# Fitting a minibinder to a strand edge of Hfq

A protein that binds the edge of a β-sheet has to satisfy backbone hydrogen-bonding groups while fitting its side chains to the surfaces on either side. This site on Hfq, a bacterial RNA-binding protein, poses that problem with a strand flanked by helices and loops, where polar and nonpolar groups lie close together. The binder is an 83-residue minibinder. Every structure and binding outcome described here is computed, and none has been measured.

Target sequence: MAKIKNNCQDNFLQQVRREKVGVIIYLVNGFQLKGIVRGYDNFTLFLENEGKIQMVYKHAITTISPMKPIKIAFSPVQDIQEMSDKKIVSENEDNEE

Starting binder sequence: SNPPVFIFFFPEGSSEEAENEVEGLMARLQRAAERGASKRRLRRIRRRLSRALRRNFPRRAKQYVKNLRRLFKYFVRYAEANQ

In silico complex, binder last:
């Protein structure tokens, strides 16, 4: 079924994959993976590093950060403080479309 | 330039309210850094975020807080550049 809105995890993954920005993936066991996101679905993420692709289960991930600064273009809650006087909360934020 | 960013991945079945609280505090930290807030104010927000992570996600809190502390210096440096 079509998703009417995305969470910030999927919006982030879409952006870094589109822009080919490398990421650091922090795992639940404390290890880190580095690479470029080549694909993902609801449960997995495919990470490329040095020409090799590995699959990473999303439930094994605690945090992801980009290797270089990026401007995130998504998510109603990411700027909730900046939008407070406009009253932008989750009820009126389904992404732009 | 662009602010530092990192994205929390929450365990399956976590409550929307818990996720929104953590994401809201993360957005507050990022916005404060964009506005050139002092290190003291940024540290106060980080402490609130750490408490929220421990309260809402106790089994993952150690790793979340460790990652947050590892990356906190970049928020401070970004804020200083915006002063």
């Amino acid at each position: 079924m079509a998703k009417i809105k995305n969470n910030c995890q999927d919006n982030f993954l879409q952006q870094v994959r589109r822009e080919k920005v490398g990421v650091i993936i922090y795992l639940v066991n404390g290890f880190q993976l580095k690479g470029i996101v080549r694909g993902y679905d609801n449960f997995t993420l495919f990470l490329e590093n040095e020409g090799k692709i590995q699959m990473v289960y999303k439930h094994a991930i605690t945090t992801i950060s980009p290797m270089k600064p990026i401007k995130i273009a998504f998510s109603p809650v990411q700027d909730i403080q900046e939008m407070s006087d406009k009253k932008i909360v989750s009820e009126n934020e389904d992404n732009e479309e | 330039s662009n602010p530092p960013v990192f994205i929390f991945f929450f365990p399956e079945g976590s409550s929307e309210e818990a996720e929104n609280e953590v994401e809201g505090l993360m957005a507050r930290l990022q916005r404060a850094a964009e506005r050139g807030a002092s290190k003291r104010r940024l540290r106060r927000i980080r402490r609130r975020l750490s408490r929220a992570l421990r309260r809402n996600f106790p089994r993952r809190a150690k790793q979340y807080v460790k990652n947050l502390r590892r990356l906190f210096k970049y928020f401070v440096r970004y804020a200083e550049a915006n002063q």

In the starting model, the binder's N-terminal loop runs along the target strand, pairing the backbones of binder Ile7 and Phe9 with those of Hfq Ile64 and Thr62. The binder's third helix lies against the adjoining sheet. Each candidate is made from, and compared with, the parent sequence, meaning the best design up to that point.

## N20F + N67F

Binder Asn20, in helix 1, has no consistent contact with Hfq. Asn67, in helix 3, rests against target Tyr26 and hydrogen-bonds to Thr62 and Thr63. With both replaced by phenylalanine, predicted affinity decreases sharply, and the starting design stays.

No reliable bound arrangement emerges. A phenyl ring cannot make the amide's hydrogen bonds, so position 67 is a plausible cause, but the two replacements are not tested separately.

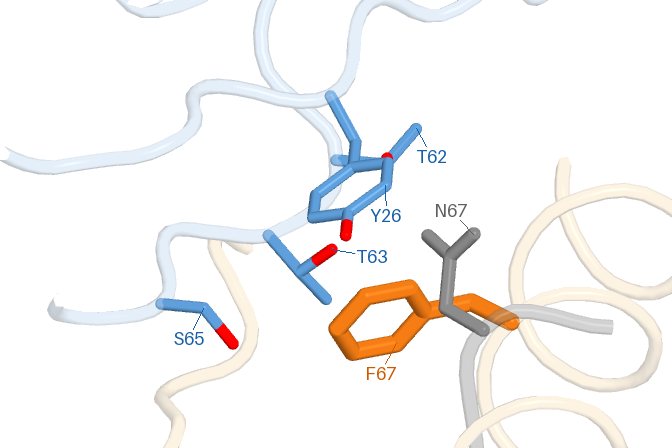
N67F beside target Tyr26, Thr62, Thr63 and Ser65, with the old side chain in gray, the new one in orange and target residues in blue. Each close-up shows one of several predicted models, with close polar atoms joined by dashes; some don't hold up in repeat predictions, and the text doesn't count them.

## E12P

Glu12, in the binder's loop, only grazes target Phe43. The proline candidate is predicted to bind better and becomes the parent sequence.

The binder shifts, and Pro12 settles against Hfq His59. Proline offers a nonpolar ring, restricts the backbone and removes a negative charge, any of which may contribute.

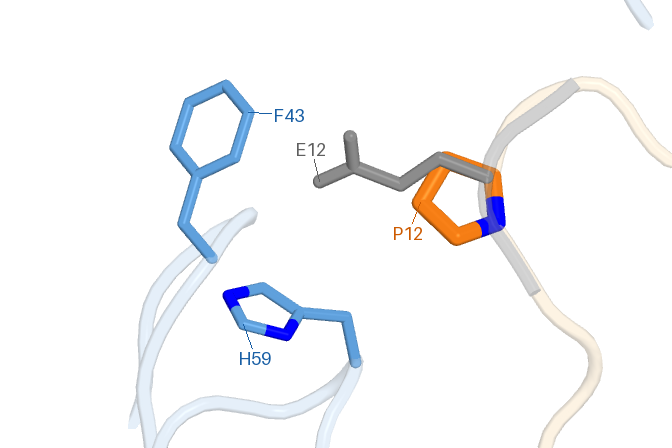
E12P with target Phe43 and His59.

## F6I

Binder Phe6 lies in the loop that follows the strand, against target Thr63. Isoleucine here increases predicted affinity substantially and is carried forward.

In the adjusted pose, Ile6 only brushes Hfq Thr63 and Ile64. Binder Asn67 gains packing against Thr63, while binder Phe8 loses it. These contacts do not obviously explain the gain. Perhaps a smaller, β-branched residue, which favors an extended backbone, lets the loop sit more comfortably along the strand.

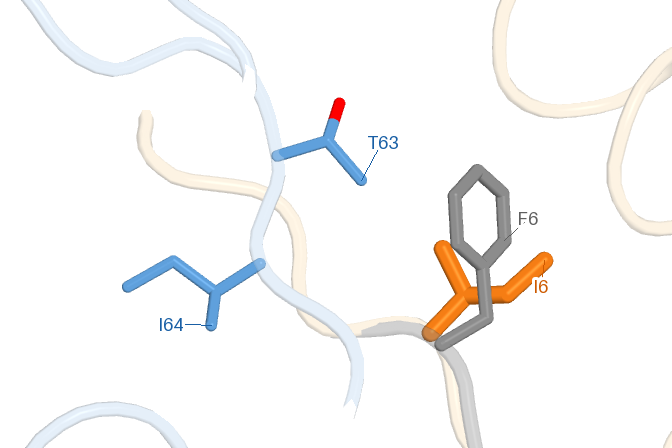
F6I next to target Thr63 and Ile64.

## V5F + E34D

Val5, in the binder's loop, nestles among target Phe12, Pro66 and Ile72, whereas Glu34 in helix 1 has no lasting target contact. This candidate underperforms badly in silico and is dropped.

Phe5 meets the same nonpolar residues from a shifted pose, and Asp34 stays off the interface. The ring may be too bulky for a patch that accommodates valine, although aspartate's lower helix propensity could also matter.

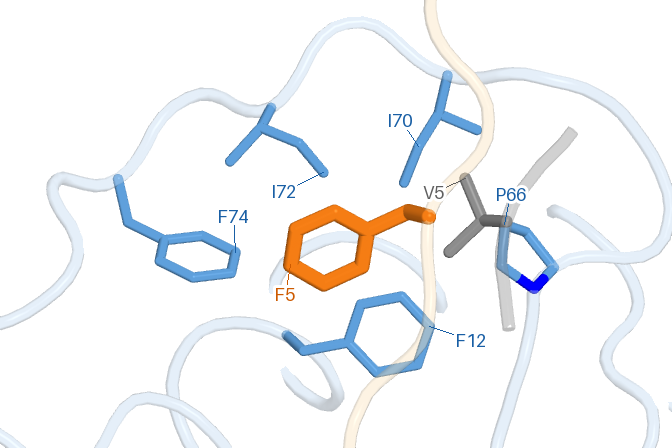
V5F among target Phe12, Pro66, Ile70, Ile72 and Phe74.

## E23D

Binder Glu23 reaches from helix 1 to touch target Cys8 and hydrogen-bond to Gln9. Shortening it to aspartate is expected to hurt considerably, so glutamate stays.

Asp23 still touches Cys8 but makes no hydrogen bond to Gln9. Since the charge is unchanged, the likely problem is reach: the carboxylate sits one methylene closer to the backbone.

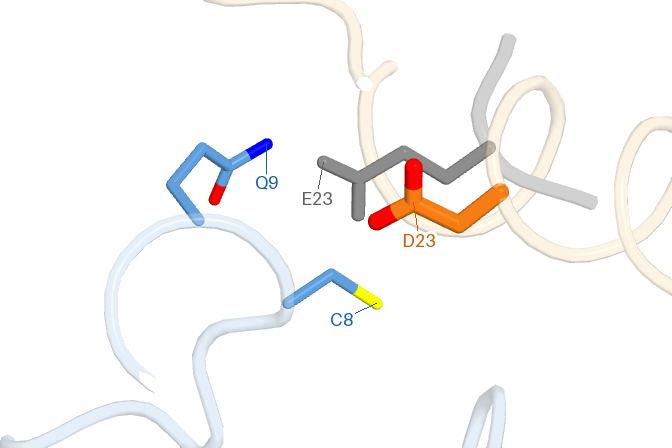
E23D facing target Cys8 and Gln9.

## A52I + V65I

Neither Ala52 in binder helix 2 nor Val65 in helix 3 makes a persistent contact with Hfq. With isoleucine at both positions, the candidate outperforms the parent sequence in silico and takes its place.

The new side chains also stay off the target, but contacts change elsewhere. Binder Val5 gains a backbone hydrogen bond to Hfq Ser65, and binder Ile6 and Phe8 now press against Hfq Thr63, while Asn67 gives up its packing there. Larger nonpolar residues may improve the binder's internal packing and thereby position the loop. Neither replacement can be credited alone.

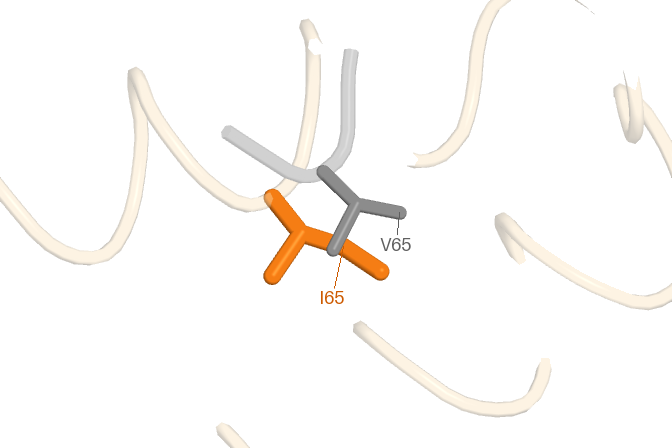
V65I, with no target residue near enough to be drawn.

## R60K

Arg60, in binder helix 3, hydrogen-bonds to the backbone of target His59 and Ile61. Lysine is predicted to be very harmful here and is not kept.

Lys60 bonds to the same residues and also touches Hfq Val28 as the pose moves, so the contacts leave the loss unexplained. Arginine's flat guanidinium group may offer a bonding geometry that an amine cannot match.

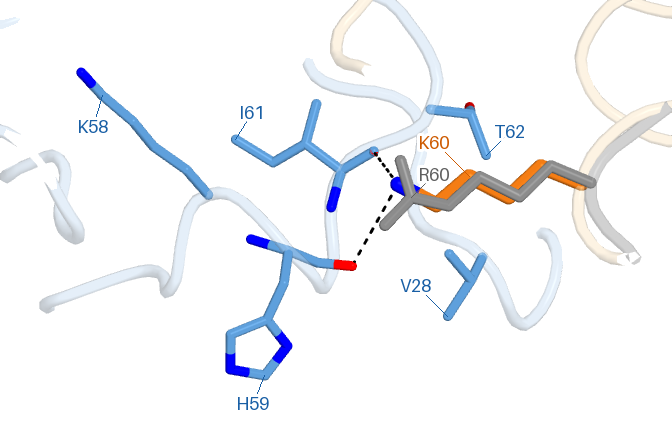
R60K, with the old binder overlaid on the new pose, near target Val28, Lys58, His59, Ile61 and Thr62.

## F8V

In the binder's loop, Phe8 leans on target Thr63 and hydrogen-bonds through its backbone to Gln9. The valine candidate is predicted to bind much worse, leaving the parent sequence unchanged.

Val8 keeps the backbone bond but loses Thr63. As the binder shifts, its Ile6 and Tyr64 also lose their packing on Thr63, though Asn67 regains it, and the bond from Val5 to Hfq Ser65 disappears. The aromatic ring may brace the surrounding interface.

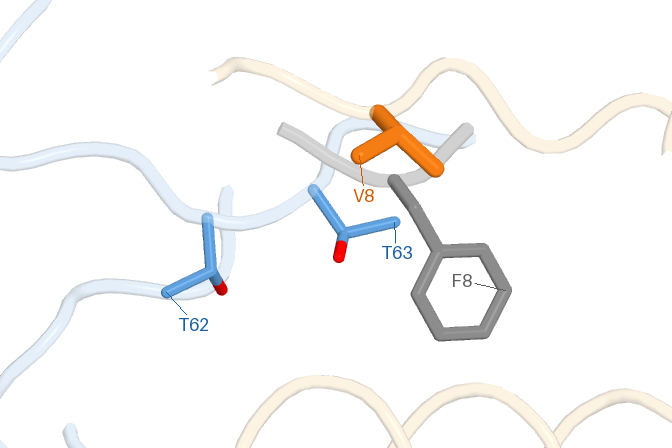
F8V alongside target Thr62 and Thr63.

## E23I

This replacement puts a nonpolar side chain in place of binder Glu23, the helix 1 partner of target Cys8 and Gln9. Predicted affinity decreases steeply, and the candidate is set aside.

In a shifted pose, Ile23 touches Hfq Lys5, Cys8 and Val77. Binder Phe10 and Glu19 also reach Lys5, the latter forming a salt bridge. Even so, isoleucine shares with aspartate the loss of the Gln9 hydrogen bond, suggesting that this interaction matters more than the added contacts.

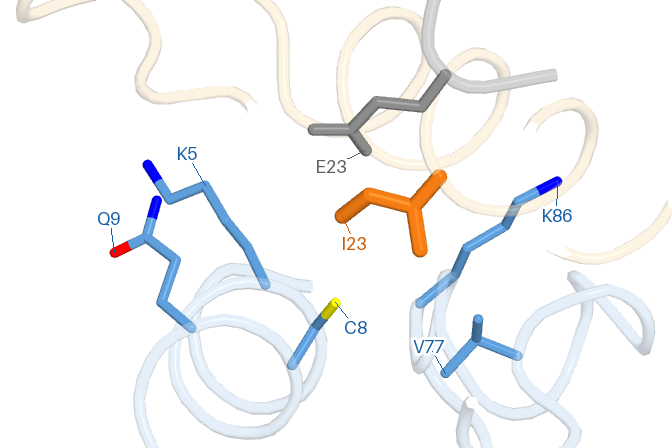
E23I with target Lys5, Cys8, Gln9, Val77 and Lys86.

## Q63L + N67T

Both positions lie in binder helix 3. Gln63 skims target Leu27, Gly30 and Thr62, while Asn67 touches Tyr26 and hydrogen-bonds to Thr62 and Thr63. Together the replacements are expected to hurt, and neither is retained.

Leu63 lies against Hfq Val28 and Thr62, and Thr67 keeps the Tyr26 contact without the hydrogen bonds. The pose changes, and binder Arg70 comes away from Tyr26. Losing the amide's bonds plausibly outweighs the new packing, though leucine may share responsibility.

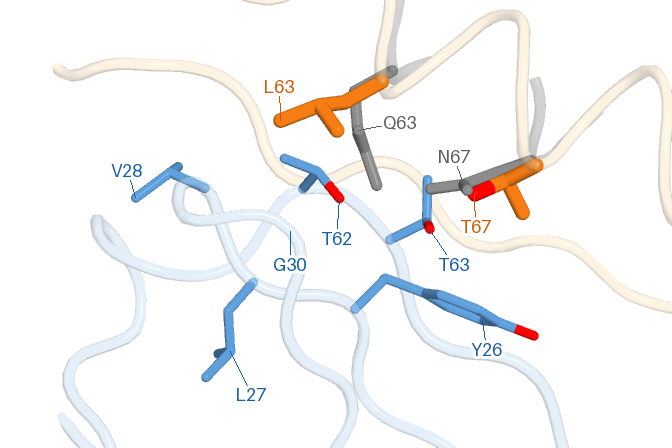
Q63L + N67T near target Tyr26, Leu27, Val28, Gly30, Thr62 and Thr63.

## F10I + N20E

Binder Phe10, in the loop, makes glancing contact with target Gln9, and Asn20 in helix 1 has no regular partner on Hfq. The candidate underperforms by a wide margin in silico and is discarded.

Ile10 and Glu20 are as peripheral as the residues they replace, yet the binder moves. Its Phe8 and Glu23 lose their hydrogen bonds to Hfq Gln9, and Val5 loses its bond to Hfq Ser65. Binder Ile7 and Asn67 gain packing on target Ile64 and Thr63, respectively. The damage appears indirect and cannot be assigned to either replacement.

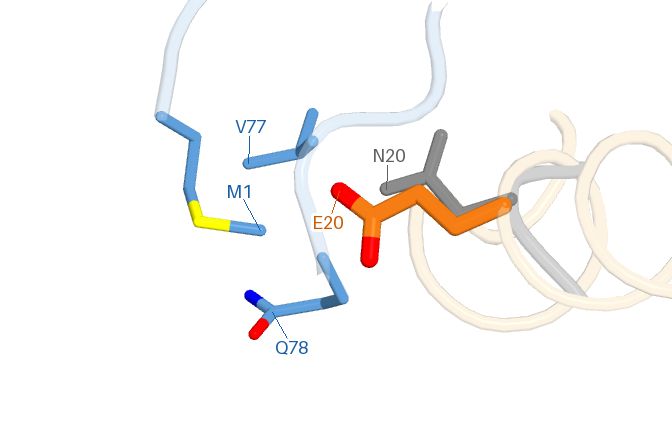
N20E, with the old binder overlaid on the new pose, near target Met1, Val77 and Gln78.

## F8S

A small polar residue replaces binder Phe8, which contacts target Thr63 and bonds through its backbone to Gln9. Serine is predicted to be strongly harmful, so phenylalanine remains.

The binder can no longer be placed on Hfq with confidence. Serine and valine both retain the backbone groups needed for hydrogen bonding, so their shared decline points to a need for the large side chain.

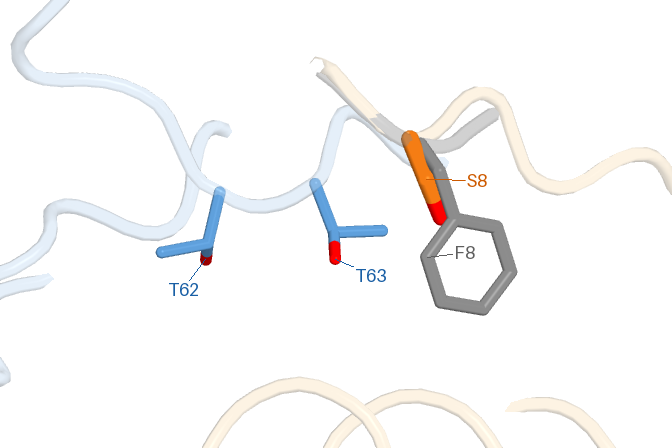
F8S with target Thr62 and Thr63.

## F9V

Phe9, in the binder's loop, sits among target Gln9, Leu13, Lys58, Ile61 and Ile64, with its backbone paired to Thr62. Valine causes a large decrease in predicted affinity and is rejected.

Val9 preserves the backbone pairing and still touches Lys58, Ile61 and Ile64, but no longer reaches Gln9 or Leu13. In the altered pose, binder Phe8 and Glu23 also lose their hydrogen bonds to Hfq Gln9. The ring probably anchors the loop by spanning the space between the target's strand and helix.

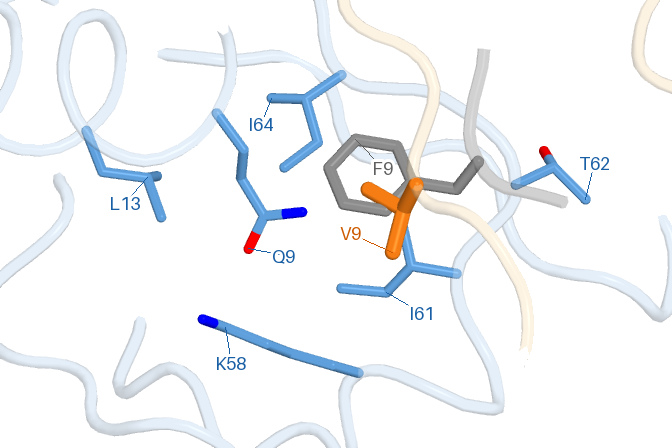
F9V amid target Gln9, Leu13, Lys58, Ile61, Thr62 and Ile64.

## F9T

Threonine now replaces binder Phe9 in the pocket lined by target Leu13, Ile61 and Ile64. This candidate is predicted to bind far worse than the parent sequence, which stands.

There is no dependable model of the complex to inspect. Threonine presumably shares valine's short reach, with the added cost of bringing a hydroxyl into largely nonpolar surroundings.

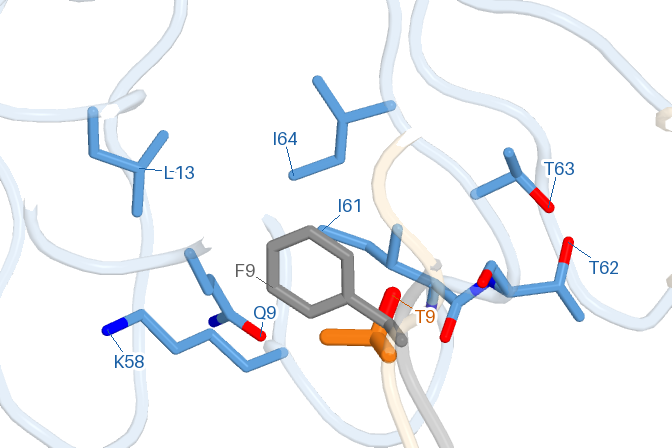
F9T with target Gln9, Leu13, Lys58 and Ile61 through Ile64.

## N2I

Near the binder's N-terminus, Asn2 lies against the target loop residues Pro69, Ile70 and Lys71. Isoleucine is expected to hurt greatly and is not carried forward.

The pose shifts, and Ile2 retains only Pro69. Greater hydrophobicity does not ensure a better fit, and a branched side chain may follow this loop less well than the flat amide does.

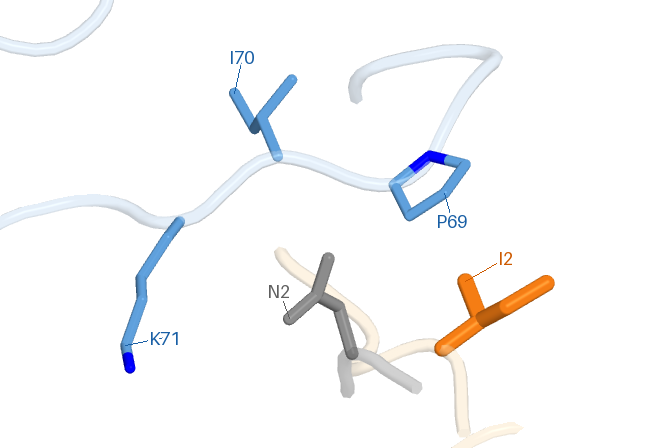
N2I beside target Pro69, Ile70 and Lys71.

## P3M

Pro3, next along the binder's loop, has only faint contact with target Ile70. With methionine there, predicted affinity decreases, and proline is kept.

Met3 finds no stable partner on Hfq, the binder moves, and its Asn2 loses contact with target Lys71. Proline's rigidity may serve mainly to orient its neighbor.

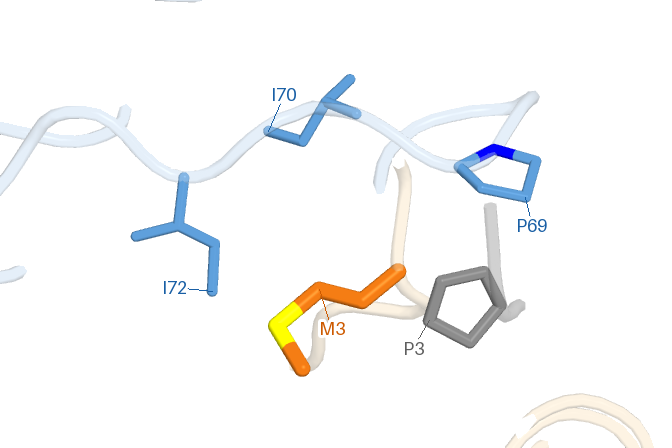
P3M near target Pro69, Ile70 and Ile72.

## The resulting design

The best design carries F6I + E12P + A52I + V65I. It is predicted to bind far better than the starting design, and its interface is modelled with confidence.

Final binder sequence: SNPPVIIFFFPPGSSEEAENEVEGLMARLQRAAERGASKRRLRRIRRRLSRILRRNFPRRAKQYIKNLRRLFKYFVRYAEANQ

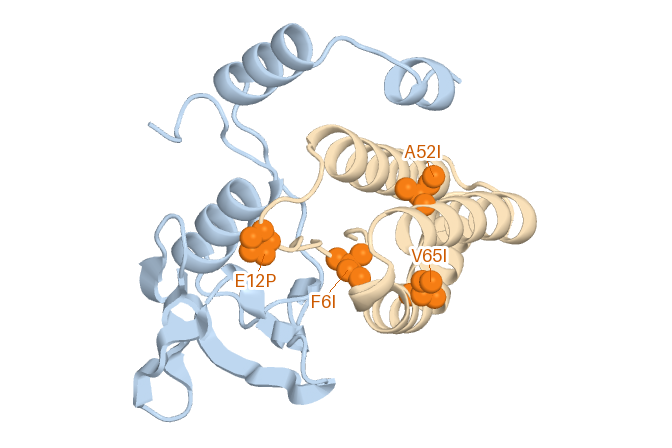
The whole final complex, with Hfq in pale blue, the binder in pale orange and the side chains that differ from the start as orange spheres.

## What Hfq wants from a binder

The predictions favor an extended loop whose backbone pairs with target Thr62 and Ile64, carrying nonpolar side chains of well-matched size. Binder positions 8 and 9 favor phenylalanine, the first resting on Hfq Thr63 and the second filling the pocket around Leu13, Ile61 and Ile64. Position 6 does better with isoleucine than with phenylalanine. Binder Val5 and Ile7 cover target Phe12, and proline at position 12 meets target His59.

Around this core, the models favor polar side chains of particular length and shape. Binder Glu23 reaches Hfq Gln9, Arg60 bonds to the target backbone at His59 and Ile61, and Asn2, followed by Pro3, fits the target loop around Ile70. Binder Asn67 bonds to Hfq Thr62 and Thr63, with Tyr64 and Arg70 packing on the sheet nearby. The evidence for Asn67, like that for the isoleucines at positions 52 and 65 away from the interface, comes only from paired replacements.

The predictions argue against shrinking Phe8 or Phe9, trading polar contacts for nonpolar ones and, less certainly, enlarging Val5. They also disfavor the seemingly conservative E23D and R60K, where keeping the charge is not enough to preserve predicted affinity.